Mutating a nanobody against a Nitrososphaera FeS cluster biogenesis protein

The nanobody covers an exposed beta strand, a neighbouring strand, and a nearby helix and loop on the FeS cluster biogenesis domain-containing protein from Nitrososphaera sp. This surface mixes hydrophobic and charged side chains with open backbone groups. Every structure here is computed rather than measured, as is every effect, which comes from comparing predicted interfaces.

Target sequence: MVRITVSPDAARYLIRKMKRPNVIVYRDIFRAKRGSVFILRVRAADGREPGGQFEASDHAGVTVWVESEFLRRLAPGEGISIGLDRGLIKSLKVEMASERISALA

Starting nanobody: QVQLVESGGGLVQPGGSLRLSCAASGFTLSSYRVNWYRQVPGQGLEWVTSISRGGSTIYADSVKGRFTVSRDNPKSTVSLQMNSLKPEDTGVYYCMALRNGHDVVMHWGQGTQVTVSS

The predicted pose of the binder on its target:
């Protein structure tokens, strides 16, 4: 089971902003000479479900959709954490979280 | 352009050994944790082992005591020494390099075939 968390700040921000708070976690794929490379991204989507291969779960009043291919590629104990990046303009952020692998990072 | 490339796969008899290599170019592998996975066609990926930036390691129960992962940051490589190989170890082996920080960046190799057969 993949561990997913939404920080209190991010949850509050989304719930205040949206009728049906959704977030979508997806791979932003970049060209590599060999193999592949991507950056993990997150965006808010009020009530909209993503097309394609995503899996949903509810966390802190927010529906979190994660691309299935990403979930299948996690090591045991790996998960994701969704937070709020407080800059000039508030934005969501996503980070890797792991009980064992975080200690290694 | 960036790349992450596995090598060292092949055909080996049960009980034999292979050493896989995972080489990075176009980016600094020393900033990355590296995971090894393996896959049998038609099945999901199986996590095999991880090595941290600082060299700490963890292994799947199925490979403990037989596999050893190591890194050589000056050479931008990670190696997987596989001893006492079994037919169940057959699959395509992938390395993945992960940087967890402001952005979560993942590099995946294209895989190298390991076949353990009599």

Numbering is sequential along each chain, with no antibody scheme. Target residues are labelled as such, and all others are the binder's. At the start, the CDR3 loop and adjoining framework run along the exposed strand, with backbone hydrogen bonds from V104, M106 and W108 to target L40, F38 and S36. Each round mutates the template, meaning the best design so far.

Round 1 makes I58R in CDR2 and L98W in CDR3. Carrying both, the binder is predicted to improve on the starting design. I58 rests against target I101 and L104, whereas R58 hydrogen bonds to the backbone of target P76. L98 touches target M96; W98 keeps that contact, spreads onto target E78 and S98, and hydrogen bonds to the glutamate. An indole offers both a broad face and an NH donor, which plausibly suits this mixed patch, though neither mutation is tested alone. Both enter the template.

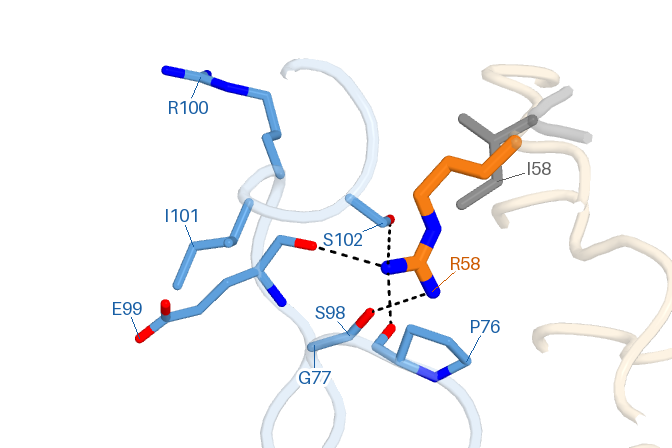
I58R near target P76, G77 and I101, with the old side chain gray, the new one orange and target residues blue. Here and below, any dashes link polar atoms that lie close in one sampled model; only those that persist from model to model count as bonds in the text.

Round 2 tries D103Y, V104A and I105V's counterpart V105I, all in CDR3, and the variant is expected to bind better. Y103 gives up a salt bridge to target R41 but stays against target I39. A104 keeps the backbone bond to target L40 while withdrawing from target M96. I105 settles onto target V37 and I39, which valine only grazes. Fuller hydrophobic cover of the strand may outweigh the lost charge pair. All three are carried forward.

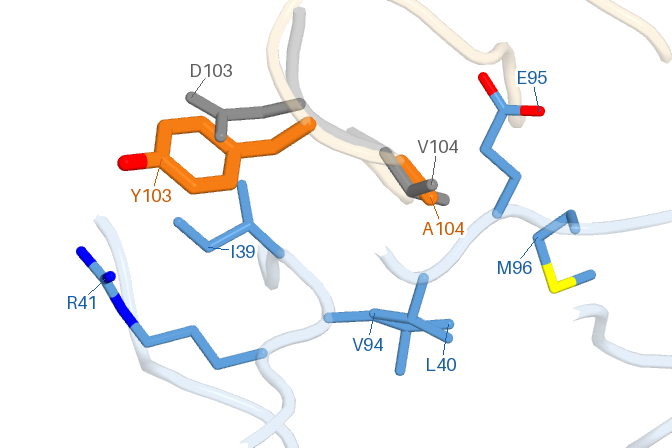
V104A and D103Y beside target I39, L40, R41 and M96.

In round 3, M106F is predicted to make a better binder than the template. Both residues bond to the backbone of target F38 and contact target F38, L40 and F70, but the ring also reaches target M96, as N100 now does. Phenylalanine seems to fill this partly aromatic hollow more completely, and the gain comes despite V2 and Q3 losing contacts with target K33. F106 joins the template.

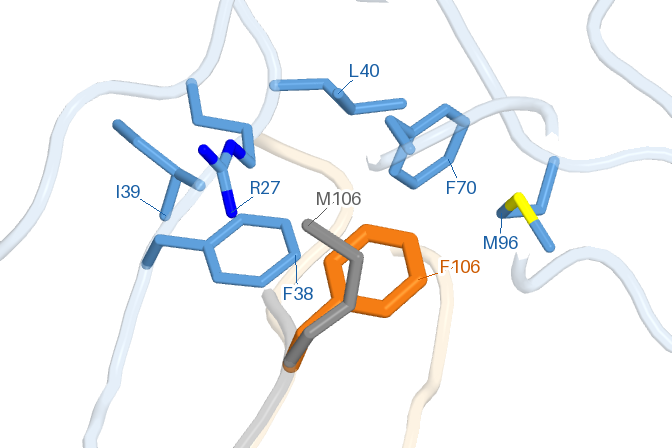
M106F among target F38, L40, F70 and M96.

Round 4 pairs A104M with F106V, and modelled binding is greatly impaired. V106 keeps its hold on target F38 but loses target L40, F70 and M96. M104 picks up target F70, E95 and M96, while I105 loses its strand contacts. Bulk at 104 apparently cannot replace the ring at 106. The template stands.

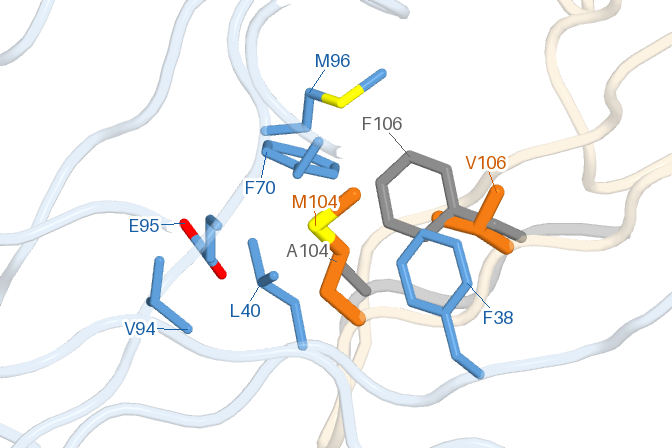
A104M and F106V with target F38, L40, F70 and M96.

The round 5 variant, with R58S, N100Y and Y103W, is expected to bind far worse. In the template, R58 and N100 hydrogen bond to the backbone at target P76 and M96 respectively, and Y103 lies on target I39. The variant cannot be placed reliably, so there are no new contacts to explain the result. It is dropped.

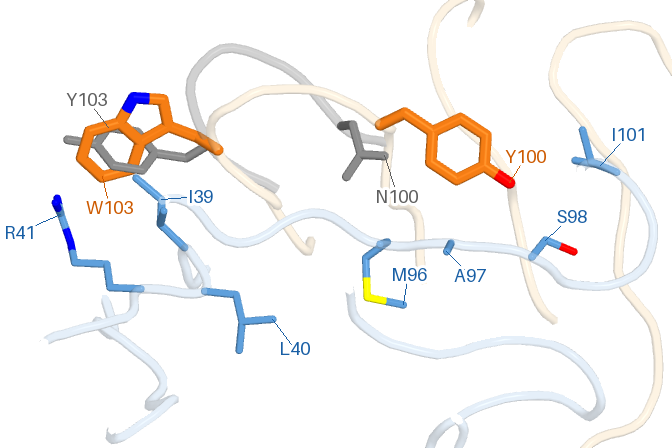
N100Y and Y103W near target I39, R41 and M96.

In round 6, W98I and H107L are predicted to leave a much poorer binder. I98 hardly reaches target E78 and lacks the tryptophan's hydrogen bond and broad packing, while L107 meets target V37 as histidine does. This points toward position 98, without isolating it. A regained salt bridge from R33 to target E78 does not compensate, and neither mutation is kept.

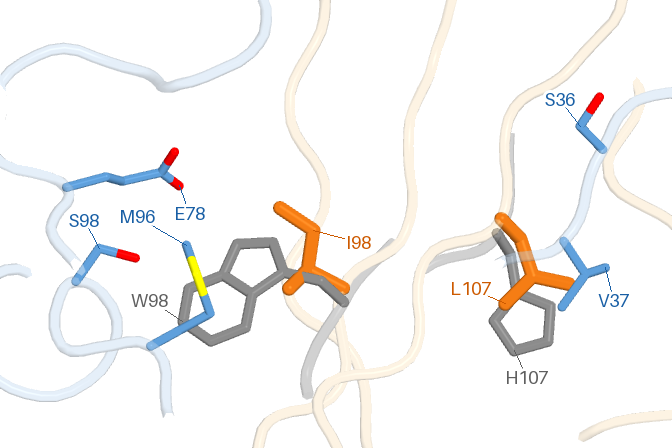
W98I and H107L with target V37, E78, M96 and S98.

With S56L in CDR2, round 7 leaves computed binding about unchanged. Serine has no stable partner, and leucine reaches target I101. That added hydrophobic contact seems to count for little, so the template keeps S56.

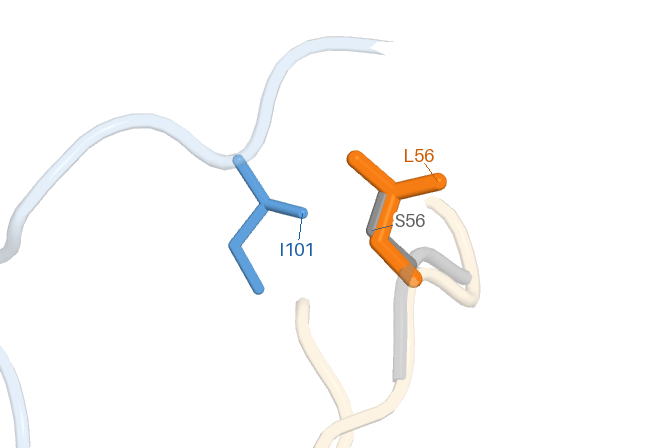
S56L beside target I101.

Round 8 combines S56A and Y103P, giving a variant expected to bind worse. A56, like serine, makes no lasting contact. P103 still meets target I39, but A104 and F106 lose packing against target L40, and I105 leaves target V37. Proline's constrained backbone may disturb the stretch that follows it. Both are discarded.

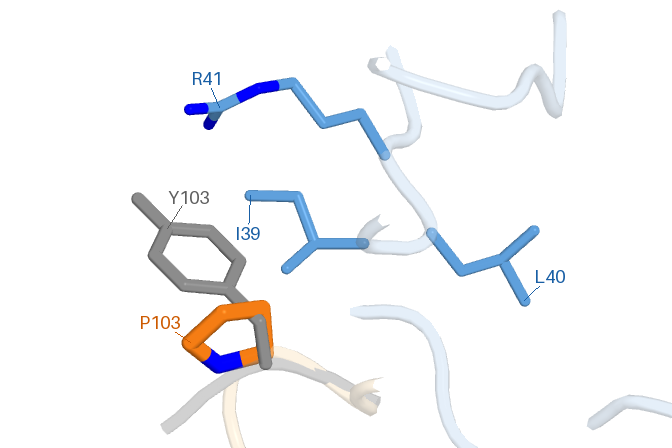
Y103P beside target I39, L40 and R41.

In round 9, N35D in CDR1 and I105L are predicted to give a far poorer binder. N35 hydrogen bonds to target E78; aspartate loses that bond, and the one from W98 goes too. Repulsion between the two carboxylates is a plausible cause. L105 also keeps target I39 while losing target V37, so the blame may be shared. The template is unchanged.

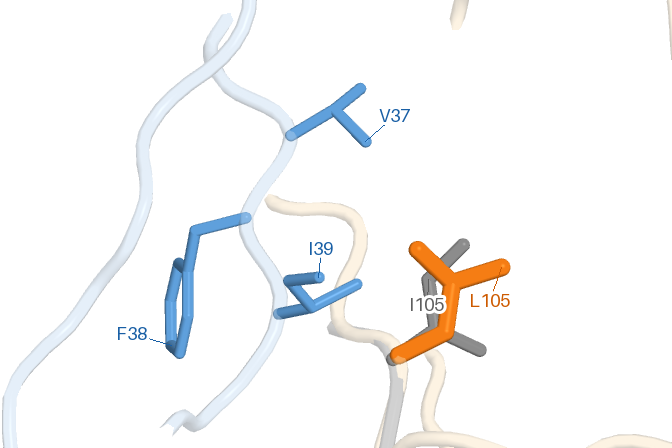
I105L over target V37, F38 and I39.

Carrying N100G, Y103A and I105T, the round 10 binder is severely impaired in predicted binding. G100 loses the asparagine's packing on target E95 and M96 along with its hydrogen bond. A103 only brushes target I39, and T105 only brushes target V37 and I39. These smaller side chains probably leave too much hydrophobic surface uncovered, and none is retained.

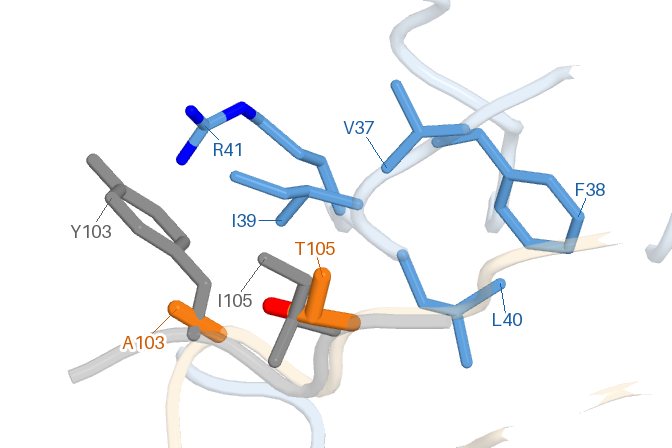
I105T and Y103A along target V37, I39 and R41.

Round 11 tests N100R alone, and the variant is expected to bind far worse. Arginine merely skims target M96, A97 and S98, without the hydrogen bond to the target M96 backbone, and I105 loses its strand contacts. The site appears to suit a short amide that can reach the backbone at close range. N100 stays.

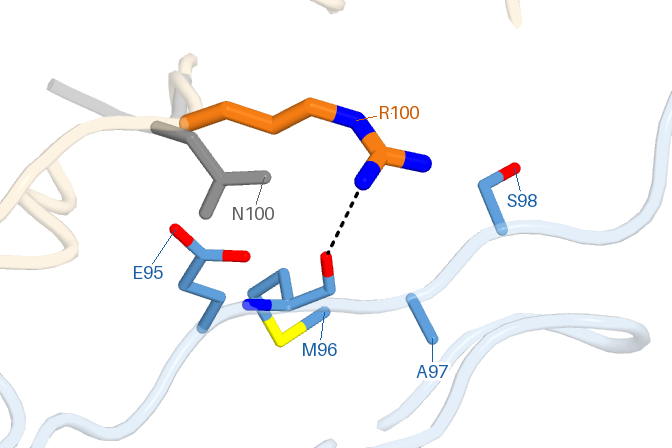
N100R near target E95, M96, A97 and S98.

In round 12, S56D is predicted to leave binding about where it is. Aspartate touches target I101, where serine has no steady contact. Since a charged residue and leucine fare alike, position 56 looks tolerant. The mutation is not adopted.

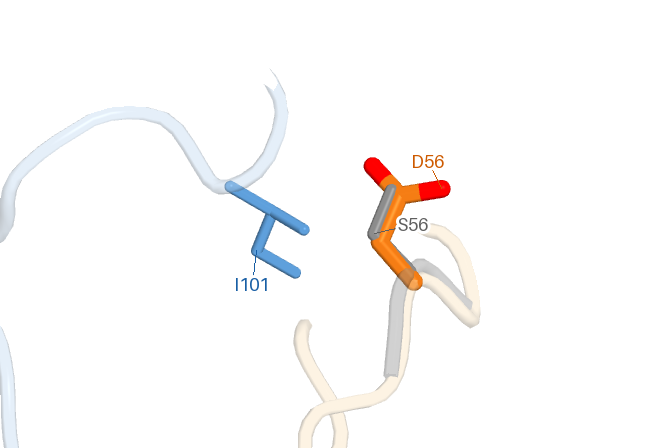
S56D beside target I101.

Round 13 restores three starting residues through W98L, A104V and I105V, and modelled binding is impaired. L98 retains target M96 but loses target E78 and S98, and V105 scarcely reaches the strand. V104 adds target E95 and M96, yet F106 loses target L40. The extra packing at 104 does not seem to repay these losses, and the template holds.

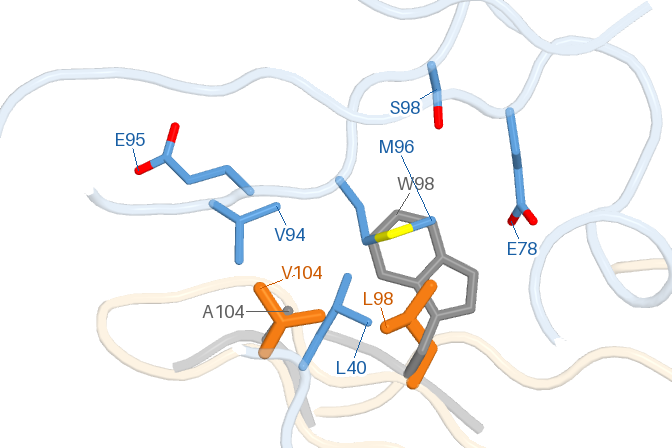
A104V and W98L with target L40, E78, E95 and M96.

The round 14 variant carries R58V, W98V and N100Y and is expected to bind far worse. It replaces the side chains that hydrogen bond to target P76, E78 and M96. Losing those anchors could matter, but no dependable bound arrangement emerges to confirm it. The variant is set aside.

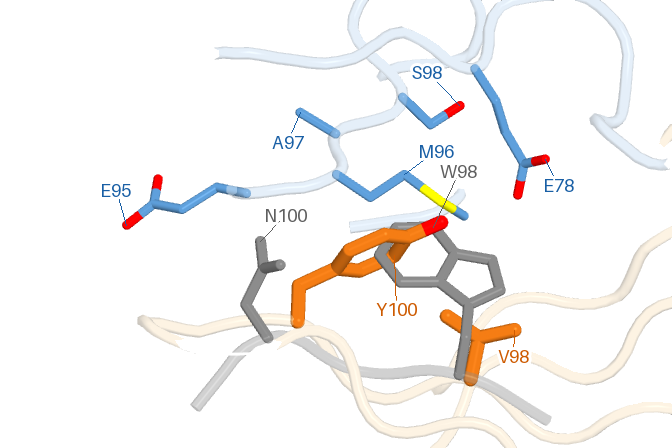
N100Y and W98V near target E78, E95, M96 and S98.

In round 15, N35V and the CDR2 mutation S50A are predicted to make a poorer binder. Valine cannot supply the hydrogen bond from N35 to target E78, while A50 gives up only a glancing touch on target A75. The lost bond is the likelier cause, although the two are not separated. Neither is kept.

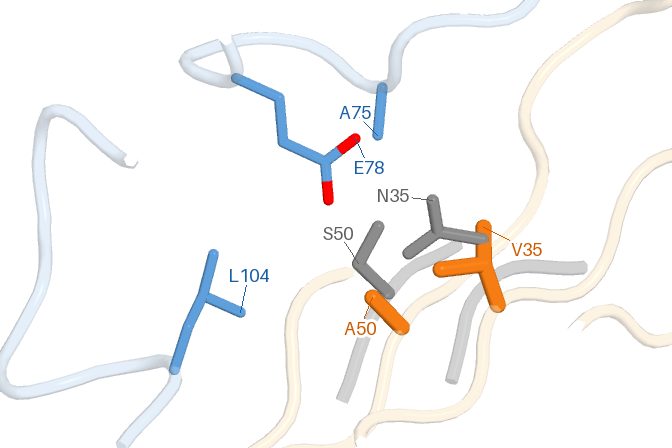
N35V and S50A near target A75, E78 and L104.

With N100R, Y103D and F106M in round 16, computed binding falls far below the template's. R100 has no stable partner, D103 barely meets target I39, and M106 keeps target F38 and F70 but loses target L40 and M96. This agrees with the single mutations in rounds 3 and 11, and leaves the share of D103 unknown. All three are rejected.

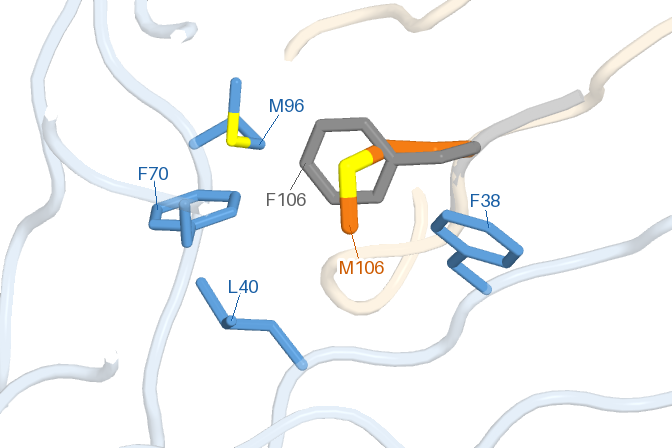
F106M among target F38, L40, F70 and M96.

Round 17 joins W98L to A104I, and the variant is expected to bind far worse. L98 again loses target E78 and S98. I104 adds target V94, E95 and M96, but N100, I105 and F106 each lose some packing. As in rounds 4 and 13, a larger residue at 104 may crowd its neighbours, though it never appears alone. The template stays.

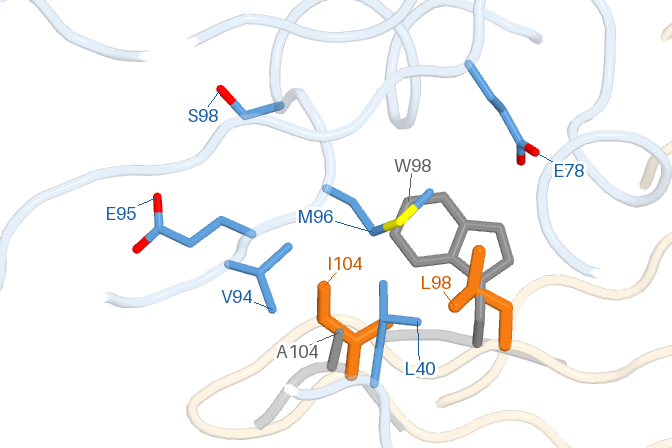
A104I and W98L with target L40, E78, V94 and M96.

The best design overall is the round 3 template, carrying I58R, L98W, D103Y, V104A, V105I and M106F. Its interface is confidently modelled, and it is predicted to bind far better than the start.

Final nanobody: QVQLVESGGGLVQPGGSLRLSCAASGFTLSSYRVNWYRQVPGQGLEWVTSISRGGSTRYADSVKGRFTVSRDNPKSTVSLQMNSLKPEDTGVYYCMAWRNGHYAIFHWGQGTQVTVSS

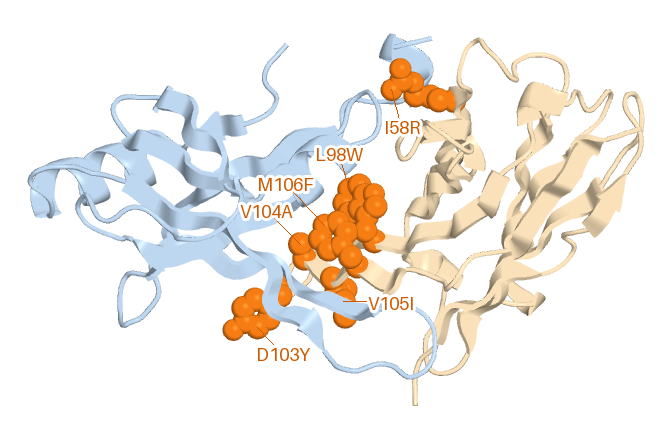
The whole final complex, with the target pale blue, the binder pale orange and side chains that differ from the start as orange spheres.

For this target, the predictions favor a binder that pairs its backbone with target S36, F38 and L40 and covers the hydrophobic side chains around them. The clearest preferences are phenylalanine at 106, between target F38, L40, F70 and M96, and asparagine at 100, bonded to the target M96 backbone. Grouped mutations also support W98 and N35 as hydrogen bond donors to target E78, Y103 and I105 lying on the strand, a small residue at 104, and R58 reaching target P76. Framework Y37, L45 and W47 cover target R73, A75 and P76 but go untested, and position 56 appears permissive. The predictions disfavor arginine at 100 and losing the ring at 106 and, less certainly, aliphatic residues at 98, aspartate or valine at 35, proline at 103 and bulk at 104.